Shaping a nanobody against an Acidianus HEPN domain protein

The starting design is a 113-residue nanobody that sits across two helical stretches, and the loop between them, on a HEPN domain-containing protein from Acidianus.

Target sequence: MMLIRTSAEIYLEEADEFLNKGDLVDACEKYYKAARESIILLAYKYNIHGDNIEDIVTKLAEILGDNIISYWAGASLLYTARKELDAELIKMYRQDVVELVNLANEKFNS

Starting nanobody: DVQLQASGGGSVQAGGSLRLSCVASQNISDLIMMGWYRQVPGSQRERVALIPPRHTSYAGSVEGRFTISRDNAKNSIYLQMNNLKPEDSAVYYCRALNRNGYWGQGTQVTVSS

In silico complex, binder last:
């Protein structure tokens, strides 16, 4: 049996490495990339198209539940506030990214 | 643009308390993050406390003594500063972030021994 790691899982790992080294801005950018990749993978799986990623997230929420909107909001915060956040806050919003990555991995391998 | 008005600074003896207020010109529920920074002459502004959605964070030097809070109805954040030390003397600035970053005018805090 071959289990294929998603690109989103790889980005999440890289983000964690940056966080552990104290490279907080790079960590935030990579967490955002992991989240964005998760949305792209899900969109591909469900044949969802949209004008922008927020449109895609809205459509995905109709299929997968409204929690995806909240997780995306946390990932977006990491990117927008990346120069302001400390490690403690990054770890708290990291959980939103983890939820997206896990969801994409679950659906991609099913 | 977001306008920020900070107030509540003053002079106190070591061990005393002060409460800072910052009023924003728009609904703070629409902002990504707010917080307090401080600056002593000759140094860079340093982060004191942040209050993004659902969470708060403090600089190690103030944790346990300072509390940041939010009142959405008053479009305000606050910084309750207890057990003040001379090292806390600084100009305190309110910070707000949406796509852009905004600073309020500073309010002076002076703690004498």
């Amino acid at each position: 049996m071959m289990l294929i790691r998603t690109s989103a899982e790889i980005y999440l790992e890289e983000a964690d490495e940056f966080l552990n080294k104290g490279d907080l801005v790079d960590a935030c950018e990579k967490y955002y990339k992991a989240a964005r990749e998760s949305i792209i993978l899900l969109a591909y799986k469900y044949n969802i198209h949209g004008d922008n990623i927020e449109d895609i997230v809205t459509k995905l929420a109709e299929i997968l539940g409204d929690n995806i909107i909240s997780y995306w909001a946390g990932a977006s915060l990491l990117y927008t506030a990346r120069k302001e956040l400390d490690a403690e806050l990054i770890k708290m919003y990291r959980q939103d990214v983890v939820e997206l990555v896990n969801l994409a991995n679950e659906k991609f391998n099913s | 643009d977001v306008q920020l008005q900070a107030s509540g600074g003053g002079s106190v003896q070591a061990g005393g308390s002060l409460r800072l207020s910052c009023v924003a010109s728009q609904n703070i529920s629409d902002l990504i993050m707010m917080g307090w920074y401080r600056q002593v002459p000759g140094s860079q502004r340093e982060r004191v406390a942040l209050i993004p959605p659902r969470h708060t964070s403090y600089a190690g030097s103030v944790e346990g003594r300072f509390t940041i809070s939010r009142d959405n109805a008053k479009n305000s954040i606050y910084l309750q500063m207890n057990n003040l030390k001379p090292e806390d003397s600084a100009v305190y600035y309110c910070r707000a972030l949406n796509r852009n970053g905004y600073w309020g005018q500073g309010t002076q805090v002076t703690v004498s021994s």

Every structure and change in binding described here is a computational prediction, not an experimental observation. Residues are numbered sequentially along each chain, without an antibody numbering scheme.

In CDR1, I32 rests against target L77 and T80, and M33 against target A81 and E84. In CDR2, L50, P52, H55 and S57 gather around target L89, with H55 also reaching target M92 and Y93. Binder P53 meets target L77 and Y93, while R54 pairs with target D96 and S57 hydrogen-bonds to target D86. In CDR3, L97 touches target A81 and R95 forms a salt bridge with target E84, which also takes hydrogen bonds from framework residues Y37 and R47.

1. What happens when L50W puts a tryptophan in place of the CDR2 leucine lying against target L89? The predicted effect is strongly negative, and the starting design remains the incumbent, the best so far. The mutant cannot be placed reliably on the target, so there are no new contacts to read. Plausibly the indole is too bulky for the space that leucine fills.

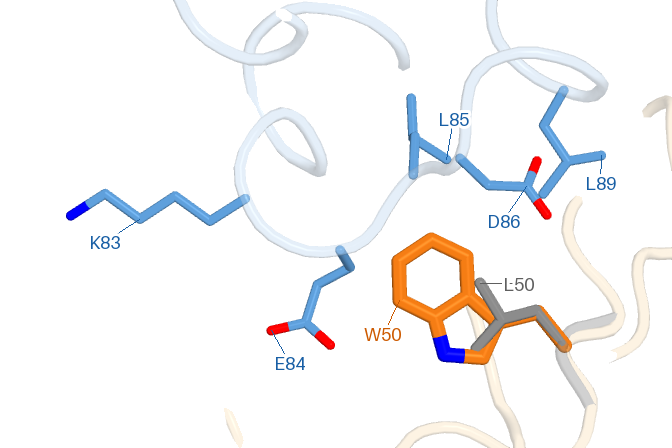
L50W is laid onto the earlier pose near target K83, E84, L85, D86 and L89, with the old side chain gray, the new one orange and target residues blue. Throughout, dashed lines are the polar contacts of just the one model drawn; the text follows the consensus of the predictions, so the two can differ.

2. Binder R99, in CDR3, has no lasting contact with the target, so what does reversing its charge with R99E do? The replacement is predicted to be beneficial, and this mutant becomes the incumbent. The glutamate finds no steady partner either, so contacts do not explain the gain.

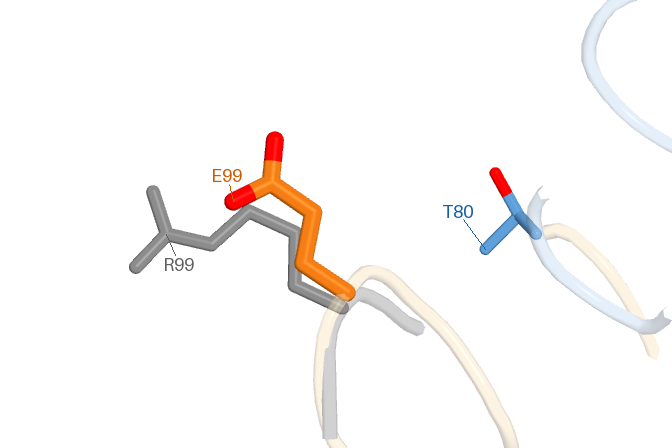
R99E is shown with target T80.

3. How does I32T/E99D fare, making the CDR1 residue against target L77 and T80 more polar while shortening the unengaged CDR3 glutamate? The pair is predicted to be very harmful and is dropped. No dependable binding arrangement emerges. A hydroxyl may be a poor neighbor for target L77, but neither replacement is tested alone.

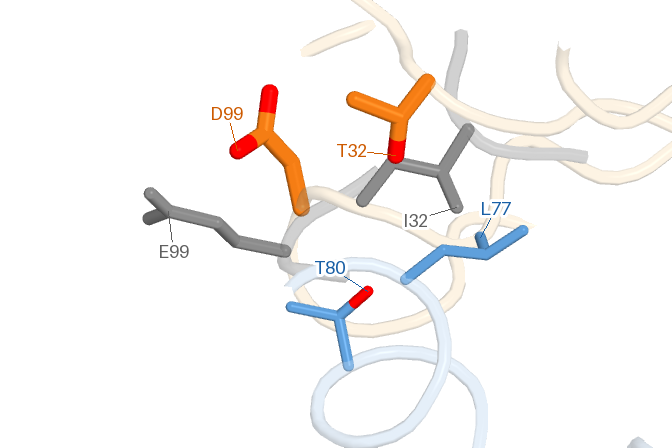
I32T/E99D is shown with target L77 and T80.

4. What about I32V/M33L, which trims the same isoleucine beside target L77 and T80 and exchanges the methionine against target E84 for leucine? Here the predicted effect is positive, and both replacements join R99E in the incumbent. Binder V32 and L33 keep those same partners. Compact, branched hydrocarbons may fit this patch with less strain or less loss of motion, though the credit cannot be divided between them.

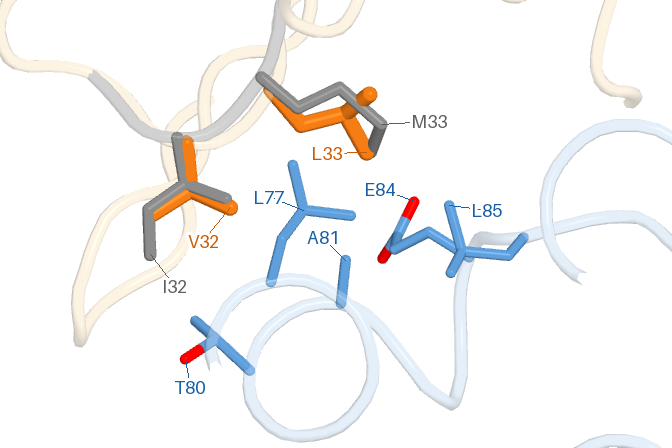
I32V/M33L appears with target L77, T80, A81, E84 and L85.

5. In CDR2, P53 leans on target L77, and its backbone hydrogen-bonds to target Y93. What follows from P53Y? It is predicted to be deleterious, so proline stays. The tyrosine preserves the backbone bond but lies against target A73 instead of L77, and binder L33 loses touch with target E84. The large ring seems to need room elsewhere, giving up a useful nonpolar contact.

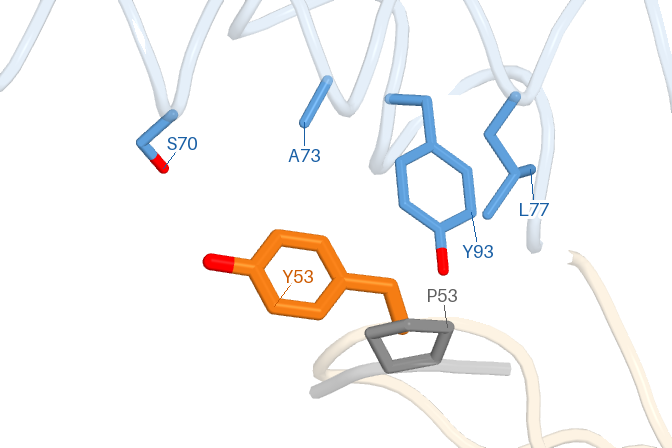
P53Y is drawn with target S70, A73, L77 and Y93.

6. Binder N98, in CDR3, only grazes target T80. What does lengthening it by a methylene, N98Q, bring? The predicted effect is negative, and the incumbent stands. Glutamine still just brushes T80, while the contact between binder L33 and target E84 disappears. The cost may therefore be indirect, arising from how CDR3 settles beside CDR1.

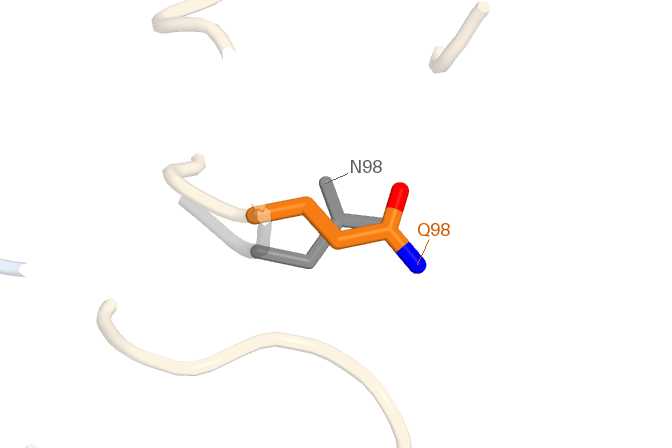
N98Q is shown with no target residue close enough to draw.

7. And if N98D keeps the shape of that asparagine at the fringe of target T80, but adds a negative charge? This is predicted to be neutral and is not carried forward. Aspartate remains marginal to the interface, and binder L97 gains a contact with target T80 to no clear advantage. Shape may count for more than charge at position 98.

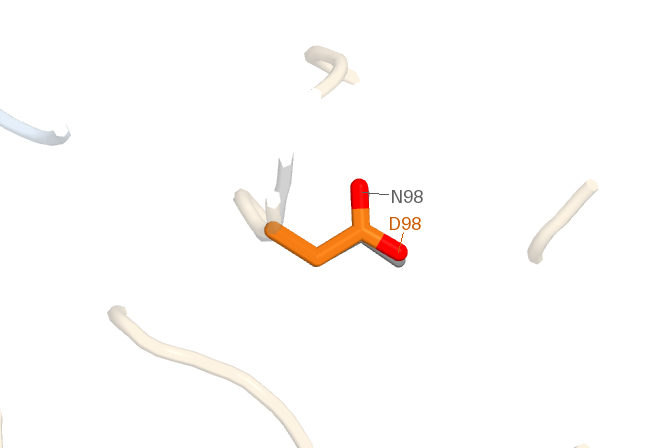
N98D appears without any target residue in drawing range.

8. What comes of R54W, which offers a broad aromatic surface where a CDR2 arginine forms a salt bridge with target D96? The exchange is predicted to be harmful, and arginine is retained. Tryptophan makes no persistent contact with the target. The likely reason for the loss is that a charge pair is surrendered with nothing in return.

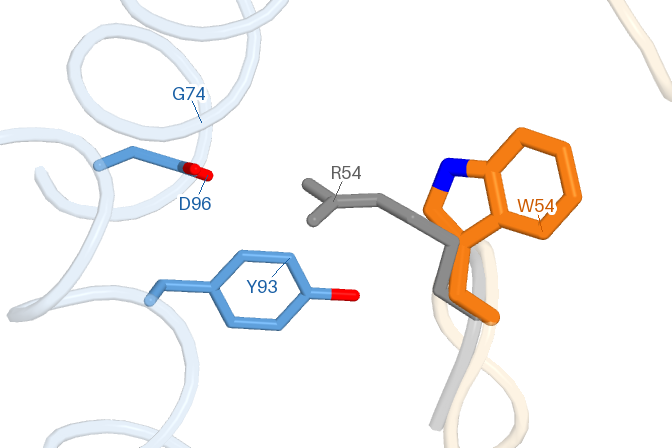
R54W is shown with target G74, Y93 and D96.

9. Binder H55 lies against target M92 and Y93. What if H55G removes this CDR2 side chain altogether? The removal is predicted to be helpful, and G55 enters the incumbent. Glycine only skims target L89 and M92, but its neighbors adjust: the backbone hydrogen bond to target Y93 passes from binder P53 to R54, and binder L97 gains contact with target T80. Glycine may relieve crowding or allow a backbone turn that seats the loop better.

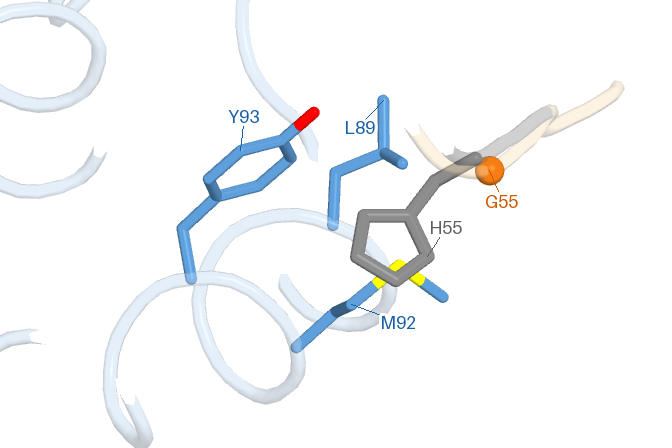
H55G is drawn beside target L89, M92 and Y93.

10. How does the interface respond to P52K, a long, charged side chain replacing the CDR2 proline against target L89 and Y93? The mutant is predicted to be severely deleterious and is set aside. The nanobody adopts a different pose, in which lysine touches Y93 but not L89. Burying a charge on this nonpolar patch would be costly, which may explain the move.

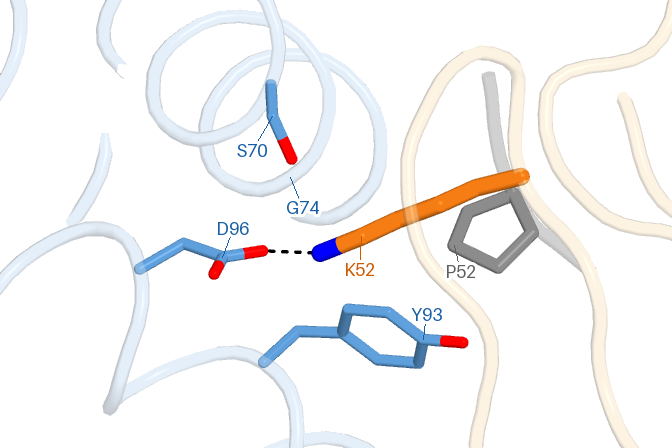
P52K is shown with the old binder laid onto the new pose, near target S70, G74, Y93 and D96.

11. In CDR3, L97 now covers target T80 and A81. What does enlarging it with L97W do? Its predicted effect is negative, so leucine remains. Tryptophan keeps both partners, reaches target E84 and hydrogen-bonds to the backbone of T80. These added contacts do not account for the result, although fitting a large ring beside the polar network around E84 could carry a hidden cost.

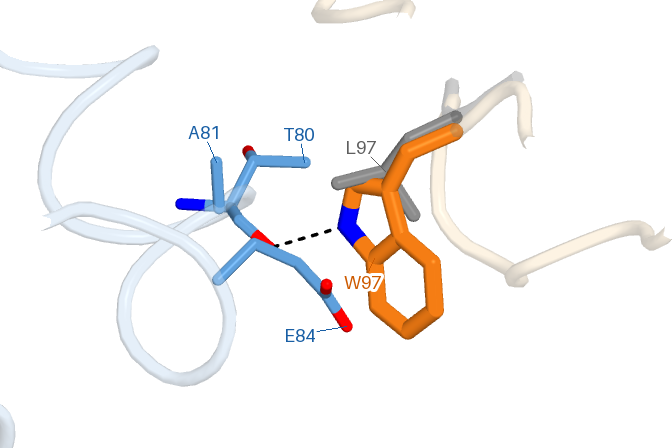
L97W appears with target T80, A81 and E84.

12. What happens when G55E places a glutamate where binder glycine scarcely meets target L89 and M92? It is predicted to be highly harmful, and the incumbent keeps glycine. The new side chain does lie against both residues, but they are nonpolar and cannot compensate its charge. Since histidine also trails glycine, lost room or backbone freedom probably contributes too.

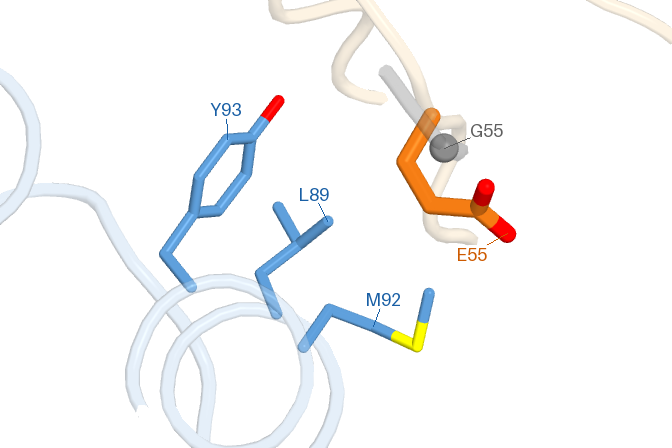
G55E is shown with target L89, M92 and Y93.

13. Next door, binder T56 makes only glancing contact with target E88 and L89. How does the longer, greasier side chain of T56M fare? The replacement is predicted to be harmless, but it brings no gain and is not kept. Methionine touches the same residues just as lightly, suggesting that this position lies at the rim of the interface.

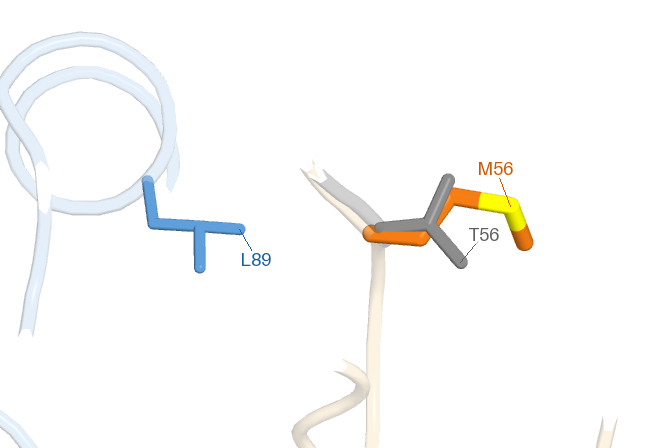
T56M is drawn with target L89.

14. What of P52V, which swaps the binder proline against target L89 and Y93 for a small branched hydrocarbon? The predicted effect is negligible, and the incumbent is unchanged. Valine maintains both contacts. Set beside the lysine mutant, this suggests that compact nonpolar bulk matters more here than the proline ring itself.

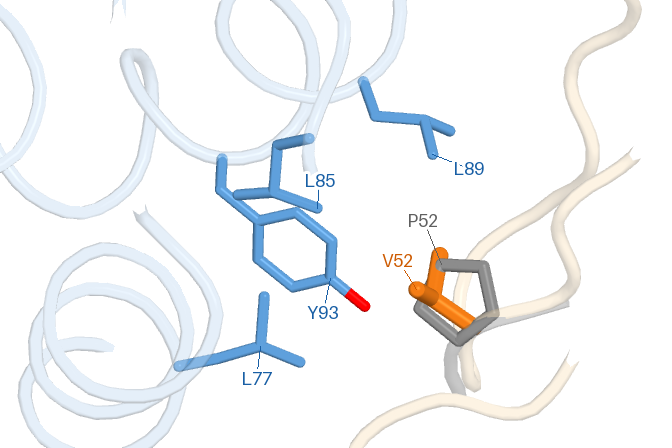
P52V appears among target L77, L85, L89 and Y93.

15. What does N98V do, turning the CDR3 asparagine that brushes target T80 into a hydrophobic residue? It is predicted to be deleterious, and asparagine stays. Valine hardly engages T80 either, and binder R95 gains close packing against target E84, so the contacts offer no clear cause. With aspartate tolerated and glutamine not, the loop may prefer the short polar shape that asparagine and aspartate share.

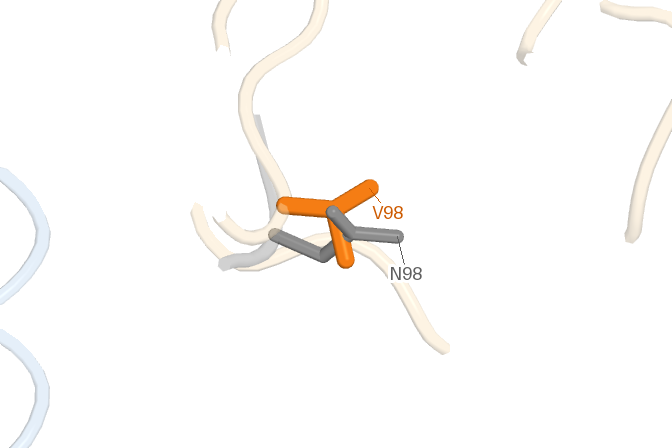
N98V is shown with no target residue near enough to include.

16. Binder L50 rests on target L89, and T56 skirts target E88 and L89. What results when L50T/T56W shrinks the first and enlarges the second? Together they have a negative predicted effect, and neither is adopted. T50 only grazes target E84 and L89, and W56 only grazes L89. Target E84 also loses its contact with binder L33 and its backbone hydrogen bond from binder R47. Loss of the leucine's packing is a reasonable suspect, though the tryptophan may share the blame.

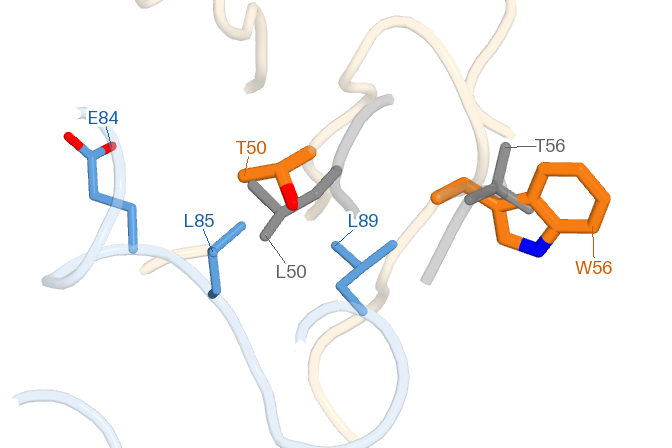
L50T/T56W is drawn with target E84, L85 and L89.

17. What if P52I/P53G replaces both CDR2 prolines, the first against target L89 and Y93 and the second against target L77? The combination is predicted to be strongly deleterious, so both prolines stay. I52 contacts target L77, L85 and L89, and the backbones of binder I52 and G55 hydrogen-bond to target Y93. However, G53 scarcely reaches L77 or Y93, and binder L50 comes away from L89. The loop may become too flexible, or isoleucine may displace its neighbor; this mutant cannot separate the two.

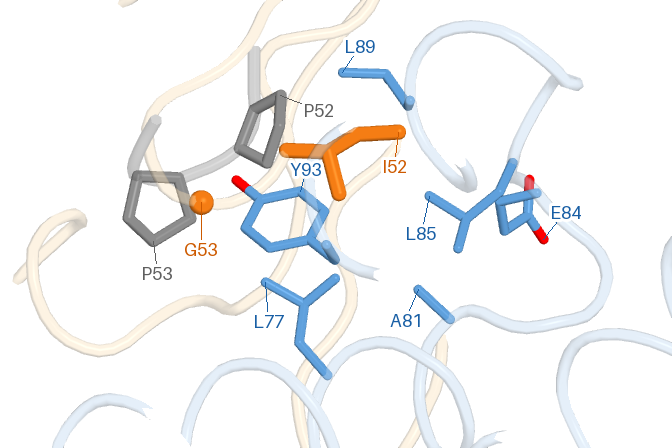
P52I/P53G is shown with target L77, A81, E84, L85, L89 and Y93.

18. In CDR2, S57 hydrogen-bonds to target D86 and sits against target L89. What does the rigid ring of S57P do there? The predicted effect is large and negative, and serine is kept. Proline holds no steady contact, and the pose shifts. Binder R47 gains a salt bridge with target D86 and binder Y58 a hydrogen bond to target E88, but binder P52 and R54 lose their packing against target L89 and Y93, respectively. Proline has neither a hydroxyl nor a backbone NH to offer D86, which probably helps unseat the loop.

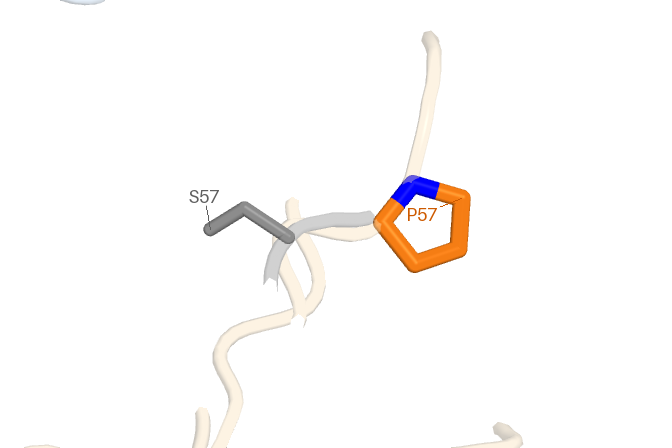
S57P is shown with the old binder laid onto the new pose and no target residue close enough to draw.

The best design overall is I32V/M33L/H55G/R99E. It is predicted to bind far better than the starting nanobody, and its interface is modelled with confidence.

Final nanobody: DVQLQASGGGSVQAGGSLRLSCVASQNISDLVLMGWYRQVPGSQRERVALIPPRGTSYAGSVEGRFTISRDNAKNSIYLQMNNLKPEDSAVYYCRALNENGYWGQGTQVTVSS

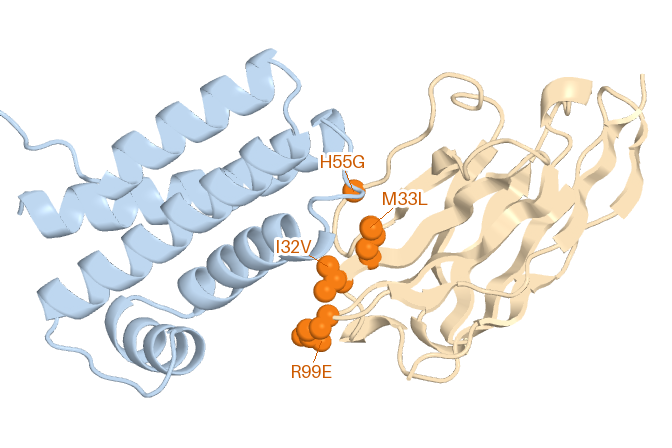
The whole final complex is shown with the target pale blue, the binder pale orange and the side chains that differ from the start as orange spheres.

What, then, does this target want from a binder? The predictions favor modestly sized nonpolar side chains over its helical surface: V32 and P53 against target L77, L97 against target T80 and A81, L50 against target L89, and proline or valine at 52 against target L89 and Y93. They also favor keeping polar partners for its acidic residues, with R54 at target D96, S57 at target D86, and Y37, R47 and R95 around target E84, where L33 also rests. At the binder's margins they prefer glycine at 55, asparagine or aspartate at 98 and glutamate over arginine at 99, while 56 accepts threonine or methionine.

The predictions disfavor large aromatics at binder positions 50, 53, 54 and 97, lysine at 52, glutamate at 55, glutamine or valine at 98, and proline at 57. Threonine at 32 or 50 and the loss of both CDR2 prolines look risky too, though that evidence comes only from paired replacements. Extra contacts alone are a poor guide on this surface, where the predicted gains come without adding bulk.